Side-chain substitutions in a minibinder against an ABM domain protein

The target was an ABM domain-containing protein from Bacillales, possibly represented here by just one domain, and the binder was a helical miniprotein of 93 residues.

Target sequence: MIIIHAYLVVDPKHREEFLTLSKSIVEGSQAEEGNITYRLFEESDQPNSFVIVERWKDQAAVDFHNQTAHFLNFVGQVPALVLEPVNAEVYEVVDN

Starting binder: SEREKLEKKLEKAIKKFVKELKKELKKVEKKLSKEGQKAREELLKFVKKLGPKNLSEDVLNELWPKFFGKIPELFMNKELQEAFFEVKRILKQ

In silico complex, binder last:
Amino acid sequence: MIIIHAYLVVDPKHREEFLTLSKSIVEGSQAEEGNITYRLFEESDQPNSFVIVERWKDQAAVDFHNQTAHFLNFVGQVPALVLEPVNAEVYEVVDN
Amino acid sequence: SEREKLEKKLEKAIKKFVKELKKELKKVEKKLSKEGQKAREELLKFVKKLGPKNLSEDVLNELWPKFFGKIPELFMNKELQEAFFEVKRILKQ
């Protein structure tokens, strides 16, 4: 199982555009066979500080996700909406 | 002056961004689709004239839908992303 935490610091003036864009990748990712979970969270005391919490069956599932239209659209558009590079932390979890 | 210091800082940041961009575009050149190759050529022409006097945050924010969205490898390069956001940060000042 692969866990990904993608941290985003959204420019306040682009908040609504980001939320609209993120809805598309959330819905598309959740429809992928290899996706276990895909959820967007906002930090309660830091408006516009977000994390996407992702769980994927394996690396092949992640590689497939990275080639989808909803992923490519997101990575093409999100740099205009954020104040910092997206910070992705990737963890491999071994199930017993 | 403070304006001159900011312009020198922006010029250095733009040069680093252009350097990292050209380096990544060369690295991925043979892997690009026809659409990616066209985007690469247009992007190289655009950045050839780039300097502190003709770059704004709006211009920079228009780059990624036009070019980076067609060459997703640019998004995955951390050094290029850091250089891009350093330029953006200076322009916001």
């Amino acid at each position: 199982m692969i866990i990904i935490h993608a941290y985003l610091v959204v420019d306040p003036k682009h908040r609504e555009e980001f939320l609209t864009l993120s809805k598309s990748i959330v819905e598309g990712s959740q429809a992928e066979e290899g996706n276990i979970t895909y959820r967007l969270f906002e930090e309660s005391d830091q408006p516009n500080s977000f994390v996407i919490v992702e769980r994927w069956k394996d690396q092949a599932a992640v590689d497939f996700h990275n080639q989808t239209a909803h992923f490519l659209n997101f990575v093409g558009q999100v740099p205009a909406l954020v104040l910092e590079p997206v910070n992705a932390e990737v963890y491999e979890v071994v199930d017993n | 002056s403070e304006r001159e210091k900011l312009e020198k800082k922006l010029e250095k940041a733009i040069k680093k961004f252009v350097k990292e961009l050209k380096k990544e575009l060369k690295k991925v050149e043979k892997k690009l689709s026809k659409e990616g190759q066209k985007a690469r050529e247009e992007l190289l022409k655009f950045v050839k004239k780039l300097g502190p006097k003709n770059l704004s945050e709006d211009v920079l924010n228009e780059l990624w839908p036009k070019f980076f969205g067609k060459i997703p490898e640019l998004f995955m390069n951390k050094e290029l992303q850091e250089a891009f956001f350093e330029v953006k940060r200076i322009l916001k000042q």

The site on the target ran from a helical stretch (Phe71, Leu72, Val75, Gly76, Gln77, Pro79 and Ala80) into a loop spanning Val82 to Val86, with Asp11, Lys13 and His14 on another loop alongside. All structures and effects on binding were computed, and none was measured.

The starting binder met this surface with its last three helices. From helix 3, Asn61 rested on the target's Ala80 and Trp64 on its Pro79, while Glu57 lay near the like-charged target Asp11. From helix 4, Pro72 and Phe75 lay against the target's helical stretch. From helix 5, Gln81 and Phe85 covered the target's loop, Lys88 hydrogen-bonded to its backbone and Lys92 paired with its Asp11. Each round made substitutions in the best binder so far, the incumbent, and was judged against it.

Round 1. Following Glu57Asp + Gln81Arg + Glu82Asp + Phe85Tyr, the binder was predicted to bind far more weakly, and the starting design stayed. No reliable complex emerged, so only the old contacts could be read. Phe85 had lain against the target's Pro79 and Val82 through Pro85, with Gln81 also on Pro85. A hydroxyl and a new charge may have suited this largely nonpolar patch poorly, though the shortened acids could not be cleared of blame.

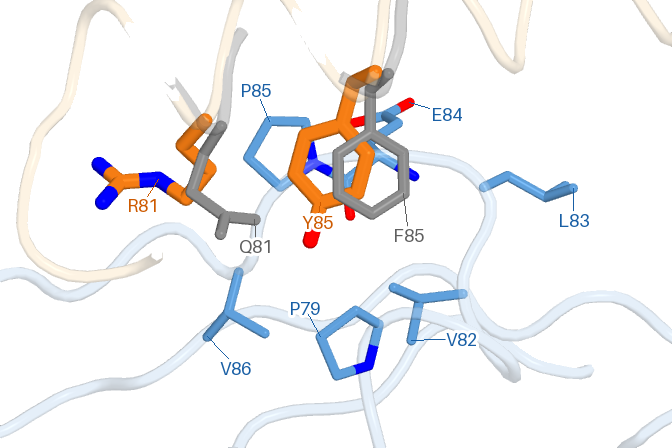
Phe85Tyr and Gln81Arg laid onto the earlier pose near target Pro79 and Val82 to Val86, with old side chains gray, new ones orange and target residues blue. In every panel, a dashed line is a polar contact in that particular model; the discussion ignores those that don't recur across predictions.

Round 2. With Pro65Val + Phe75Lys + Ala83Lys + Lys92Arg, binding was expected to be better, and this became the incumbent. Phe75 had touched the target's Val75, Val78, Pro79 and Val86; Lys75 instead lay along Val75 and Gly76 and hydrogen-bonded to the Leu72 backbone. Arg92 kept the salt bridge to target Asp11 without Lys92's closeness to the positive Lys13. Val65 only grazed the target, and Lys83 made no lasting contact.

Elsewhere, the binder's Asn61 and Trp64 gained hydrogen bonds to the backbone of target Ala80 and Gly76, respectively, while Pro72 and Gln81 lost their packing and Lys88 its bond to Ala80. The new polar contacts plausibly outweighed those losses, but no single substitution could take the credit.

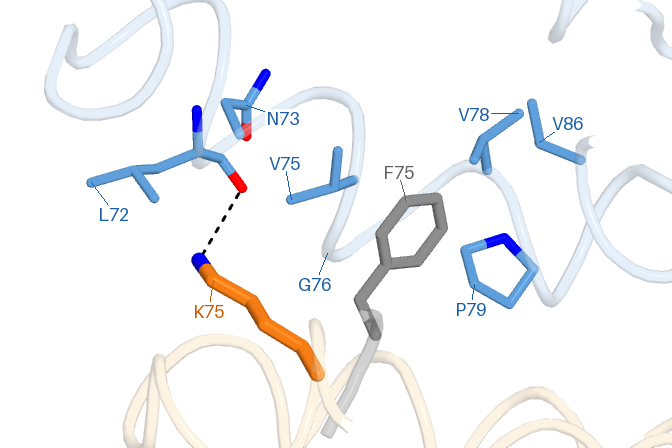
Phe75Lys beside target Leu72, Val75, Gly76, Val78, Pro79 and Val86.

Round 3. Applied to the new incumbent, Asp58Ala + Phe84Ile + Phe85Leu was predicted to be highly detrimental, leaving no dependable pose. Both phenylalanines of helix 5 had packed against the target's Pro79, whereas Asp58 had only brushed its Lys13. Aromatic faces stack well on proline, and smaller, branched side chains probably could not cover the same surface.

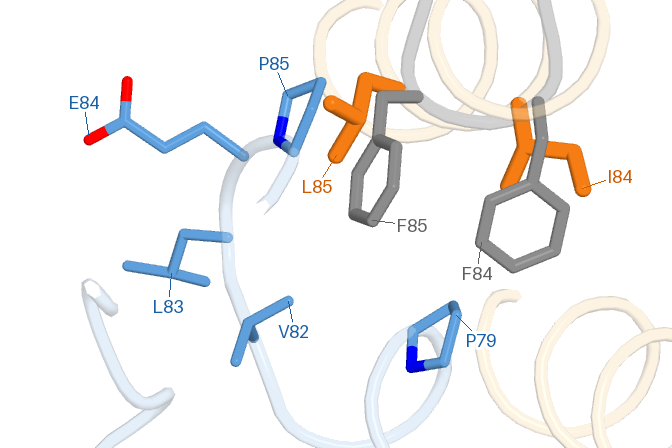
Phe85Leu and Phe84Ile laid onto the earlier pose, with target Pro79 and Val82 to Pro85.

Round 4. Under Lys75Phe + Arg92Phe, the computed affinity moved downward, and the incumbent held. The restored Phe75 packed against the target's Leu72, Val75 and Gly76 but could not hydrogen-bond to the Leu72 backbone. Phe92 still touched target Leu83, without the salt bridge to Asp11. At both ends of the site, nonpolar contact alone seemed a poor exchange for a side chain that both packed and made a polar bond.

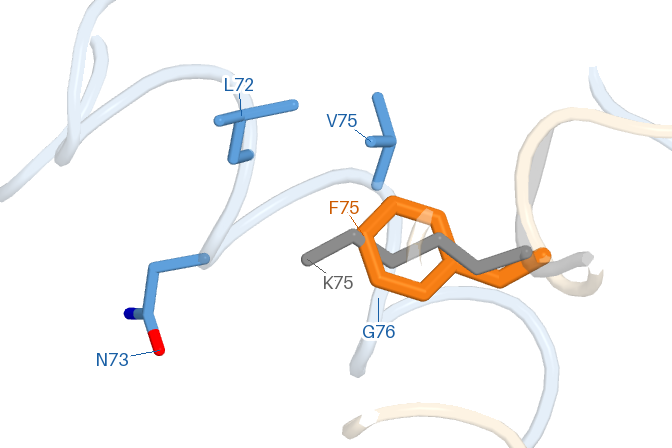
Lys75Phe beside target Leu72, Asn73, Val75 and Gly76.

Round 5. The predicted verdict on Val65Ala + Phe85Leu was greatly reduced binding, with no trustworthy placement on the target. Val65 in helix 3 had merely skimmed the target's Gly76, Gln77 and Ala80, whereas Phe85 had spanned Pro79 and the following loop. That made the lost ring the likelier cause, in keeping with round 3.

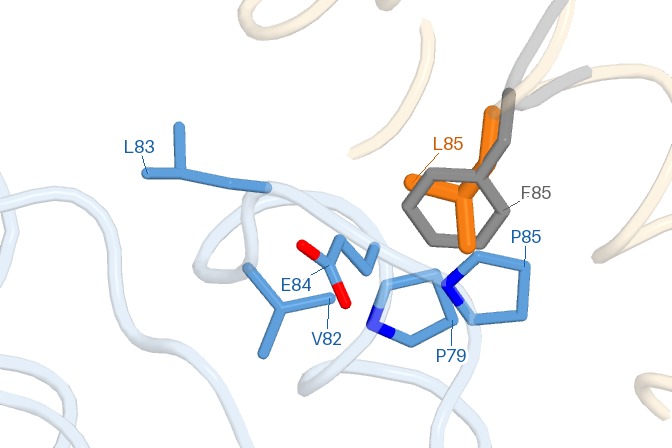
Phe85Leu with target Pro79 and Val82 to Pro85.

Round 6. Following Asp58Tyr + Asn61Pro + Trp64Leu + Gln81Glu, modelled binding was far weaker and the pose became uncertain. Asp58 and Gln81 had been marginal contacts, but Asn61 and Trp64 had bonded to the backbone of target Ala80 and Gly76. Neither proline nor leucine has a side-chain hydrogen-bond donor, and proline may also have distorted helix 3.

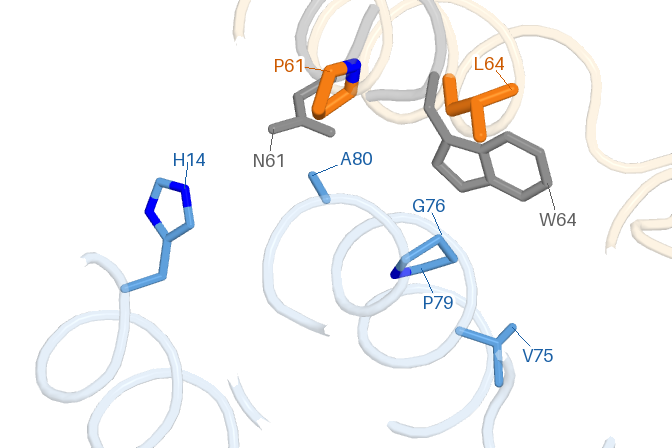
Asn61Pro and Trp64Leu laid onto the earlier pose, near target His14, Val75, Gly76, Pro79 and Ala80.

Round 7. With Leu21Ile + Glu24Gln, the binder was expected to bind better, and both substitutions were carried forward. These helix 1 positions made no persistent contact with the target before or after, so the contacts did not explain the gain. An indirect effect through the binder's own packing or charge was possible.

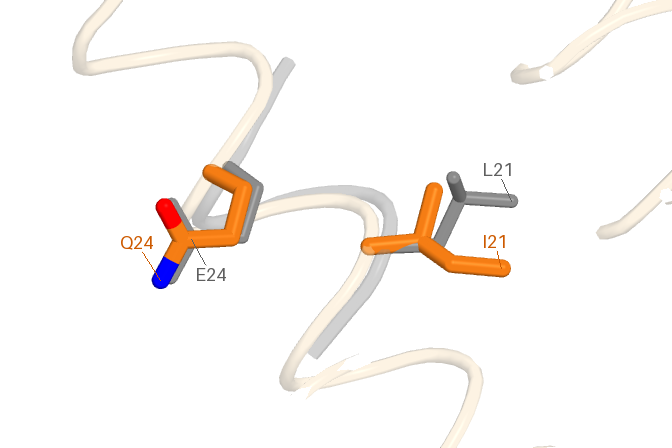
Leu21Ile and Glu24Gln, with no target residue near enough to draw.

Round 8. Applied to that incumbent, Val65His + Lys75Leu + Gln81Met + Phe84Val was predicted to be strongly detrimental. Some packing was gained, with His65 on the target's Gln77 and Met81 on its Pro79 and Pro85. However, Leu75 lost the bond to the target's Leu72 backbone, Val84 no longer reached Pro79, and Asn61 lost its bond to Ala80. Trp64 also shifted its hydrogen bond from target Gly76 to Val75. The extra packing apparently did not repay the losses.

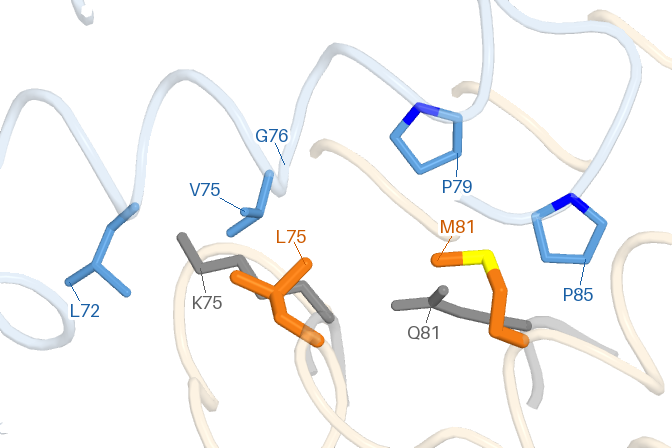
Lys75Leu and Gln81Met with target Leu72, Val75, Gly76, Pro79 and Pro85.

Round 9. Under Asp58Lys + Met76Gly + Phe84His, the modelled affinity fell steeply. Met76 in helix 4 had packed against the target's Phe71 and Val75; glycine scarcely reached Val75, and the neighbouring Lys75 lost its hold there too. His84 exchanged packing on target Pro79 for a bond to its backbone, and Lys58 made no sustained contact. Removing methionine probably left a hydrophobic patch uncovered and may have loosened the helix.

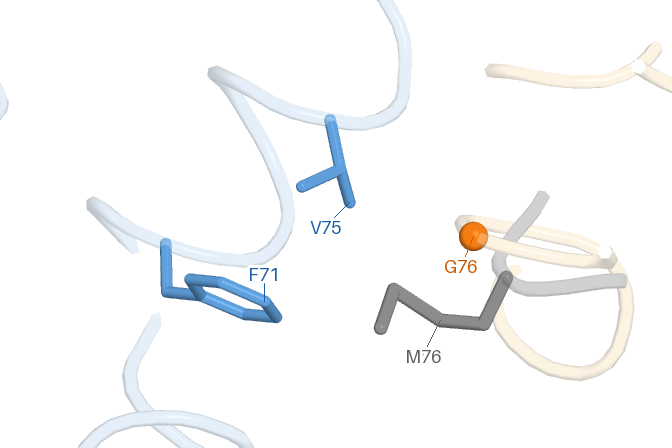
Met76Gly beside target Phe71 and Val75.

Round 10. For Glu57Asp + Gln81Trp + Phe85Ile, the computed verdict was sharply reduced binding, without a credible complex. Glu57 had sat near the target's Asp11, and aspartate retained that like charge. Tryptophan added bulk where Gln81 had just brushed target Pro85. Isoleucine, like leucine earlier, probably lacked the broad face that Phe85 presented to the loop.

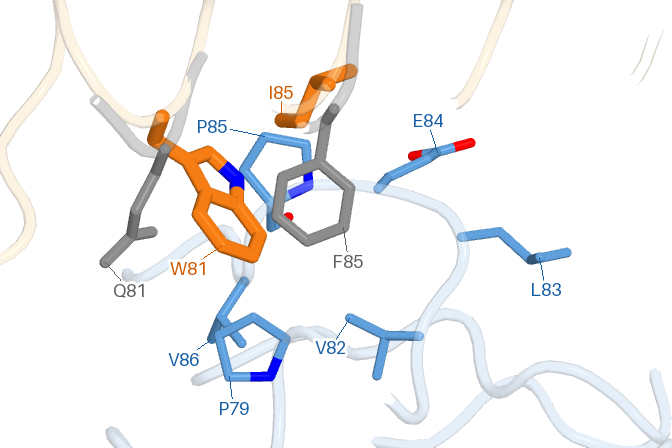
Phe85Ile and Gln81Trp laid onto the earlier pose, with target Pro79 and Val82 to Val86.

Round 11. Following Val47Ile + Phe67Tyr + Gln81Glu, the binder was predicted to bind more strongly and became the incumbent. Glu81 packed against the target's Pro85, which glutamine had hardly touched. Trp64 added packing on target Gly76 and a hydrogen bond to the Val75 backbone. Ile47 and Tyr67, like their predecessors, stayed clear of the target, but may have adjusted how helix 3 sat. Gln81Glu had also been present in round 6, so that loss more likely arose from its companions.

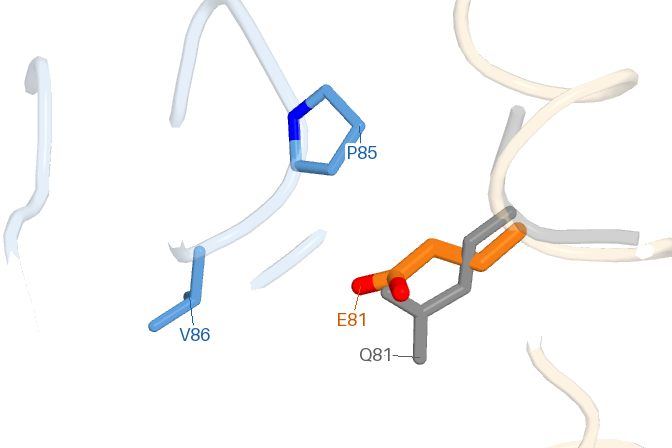
Gln81Glu beside target Pro85 and Val86.

Round 12. With Phe85Tyr + Lys88Met + Arg92Glu, binding was expected to be much worse, and no convincing pose remained. Lys88 had donated hydrogen bonds to the backbone of target Pro79 and Val82, which methionine cannot do. Glutamate put a negative charge where Arg92 had paired with target Asp11. With the ring at 85 altered too, any of these helix 5 changes could have been responsible.

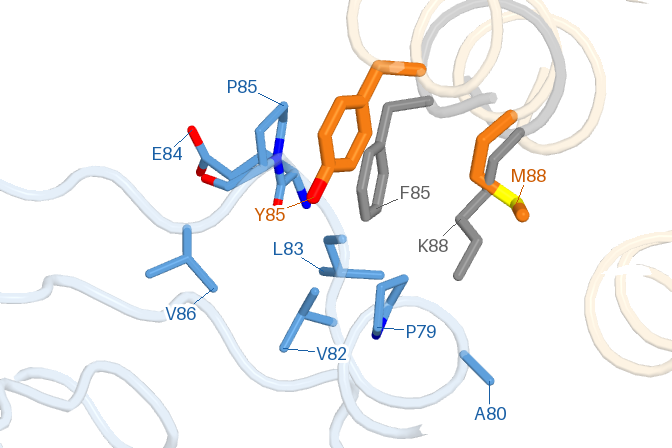
Phe85Tyr and Lys88Met laid onto the earlier pose, near target Pro79, Ala80 and Val82 to Val86.

Round 13. Applied to the incumbent, Asn61Leu + Val65Glu was predicted to be very damaging, and the binder could not be placed with confidence. Leucine resembles asparagine in shape but cannot repeat its bond to the target's Ala80 backbone. Glutamate at 65 may also have been unwelcome near the backbone oxygens of target Gly76 and Gln77.

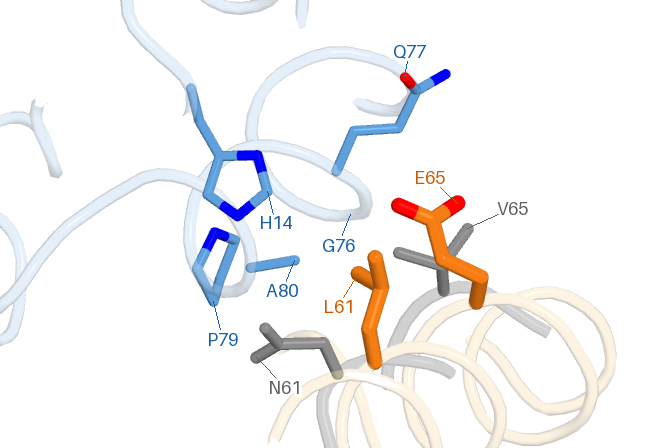
Asn61Leu and Val65Glu near target His14, Gly76, Gln77, Pro79 and Ala80.

Round 14. Under Asn61Ser + Trp64Phe, the computed affinity dropped a long way, again with no reliable pose. Phenylalanine lacks the indole NH with which Trp64 had bonded to the backbone of target Val75 and Gly76. Serine remains polar but offers less surface to target Ala80. These conservative substitutions together probably weakened helix 3's grip too much.

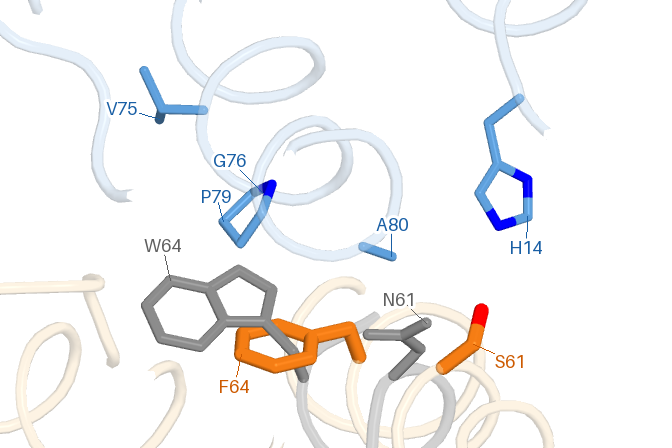
Trp64Phe and Asn61Ser near target His14, Val75, Gly76, Pro79 and Ala80.

Round 15. The predicted verdict on Asn61Lys + Met76Thr + Lys88Tyr was much poorer binding, with the complex left undefined. The old residues had served different parts of the target: Asn61 at Ala80, Met76 at Phe71, and Lys88 at the Pro79 and Val82 backbone. Lysine may have been too long for 61, threonine too short for 76, and tyrosine a poor stand-in for an ammonium group among carbonyls.

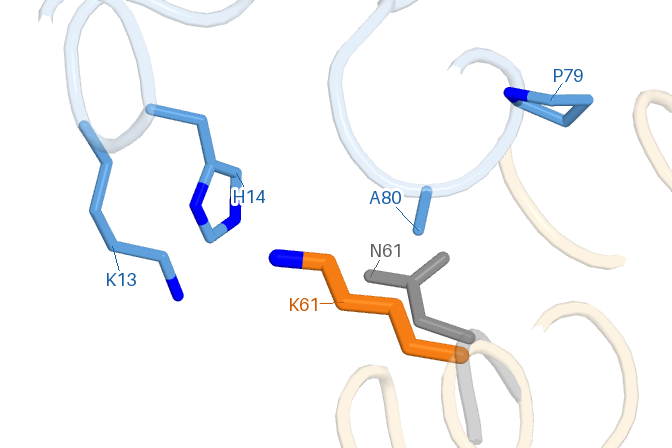
Asn61Lys laid onto the earlier pose, near target Lys13, His14, Pro79 and Ala80.

Round 16. Following Glu57Arg + Asn61Ser + Lys78Glu + Arg92Leu, modelled binding was far weaker. Arg57 formed a salt bridge with the target's Asp11 but came near its Lys13, while Leu92 gave up the Asp11 bridge and kept only packing on Leu83. Ser61 still bonded to target Ala80 without packing against it, and Glu78 lost a faint contact with Val86. The binder's Trp64 and Glu81 also lost their round 11 gains. Moving the salt bridge to helix 3 evidently did not compensate.

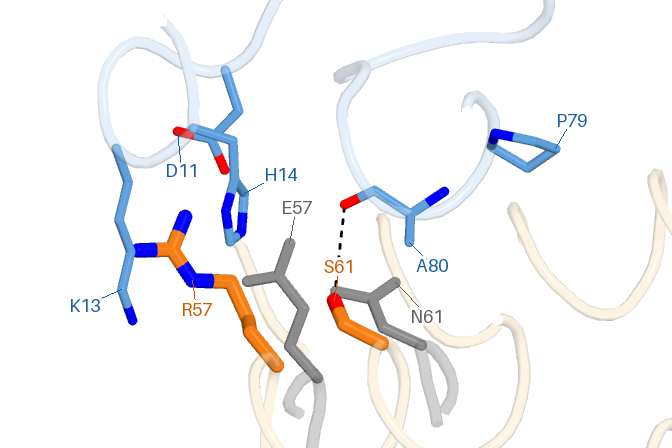
Asn61Ser and Glu57Arg with target Asp11, Lys13, His14, Pro79 and Ala80.

Round 17. With Lys15Glu + Phe46Lys + Trp64Phe + Arg92Glu, the binder was expected to bind much worse. Phe64 kept the packing on target Gly76 and Pro79 but lost the backbone bonds, and Glu92 faced Asp11 with a like charge. The binder's Lys75 also let go of target Leu72 and Val75. New bonds from Glu57 to target Lys13 and from Lys88 to Ala80 were not enough. Positions 15 and 46 lay off the interface, though lysine at 46 may have disturbed the fold.

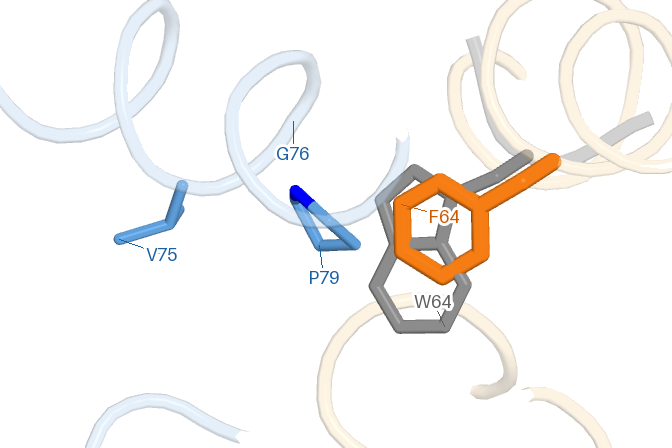
Trp64Phe beside target Val75, Gly76 and Pro79.

Round 18. Applied to the incumbent, Val65Ala + Glu81Ala + Phe85Trp was predicted to be severely detrimental. Trp85 touched the same target residues as phenylalanine, but Ala81 lost Pro85 and Ala65 barely met the surface. Across the interface, Asn61 lost its bond to target Ala80, and Trp64 its Val75 bond and Gly76 packing. The larger ring may have displaced helix 3, or the alanines may have removed support.

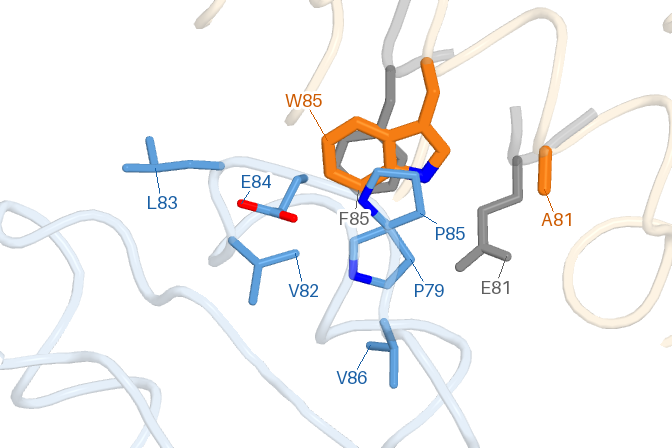
Phe85Trp and Glu81Ala with target Pro79 and Val82 to Val86.

The best design overall came from round 11, with a confidently modelled interface and far better predicted binding than the start. It carried Leu21Ile + Glu24Gln + Val47Ile + Pro65Val + Phe67Tyr + Phe75Lys + Gln81Glu + Ala83Lys + Lys92Arg.

Final binder: SEREKLEKKLEKAIKKFVKEIKKQLKKVEKKLSKEGQKAREELLKFIKKLGPKNLSEDVLNELWVKYFGKIPELKMNKELEEKFFEVKRILRQ

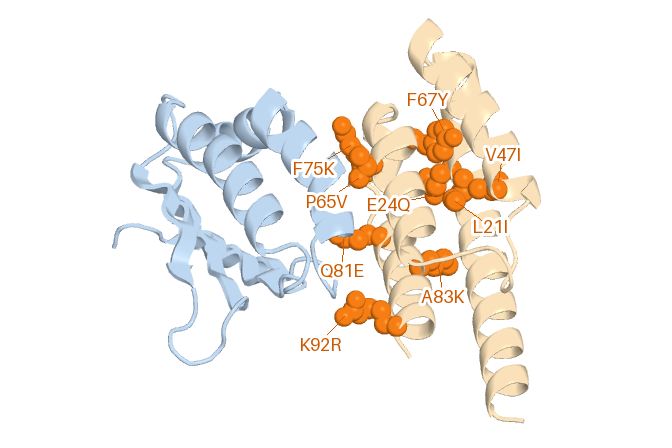
The whole final complex, with the target pale blue, the binder pale orange and side chains that differ from the start as orange spheres.

For this target, the predictions favored nonpolar cover around its Pro79, combined with hydrogen-bond donors aimed at its exposed backbone. The binder's Phe84 and Phe85 covered Pro79, with Phe85 extending over the loop, Glu81 resting on Pro85 and Met76 on Phe71. The favored donors were Asn61 for target Ala80, Trp64 for Val75 and Gly76, Lys75 for Leu72, and Lys88 for Pro79 and Val82. At the charged edge, Arg92 paired with target Asp11 while packing on Leu83, and in the final model Asp58 paired with Lys13.

The predictions disfavored replacing those donors with purely hydrophobic side chains, shortening Met76, and putting a neutral or acidic residue at 92. Every design that replaced Phe85, Phe84, Trp64 or Asn61 fared much worse, even with a similar side chain. Because substitutions always came in groups, these preferences remained inferences, best supported where the same position changed in several different combinations.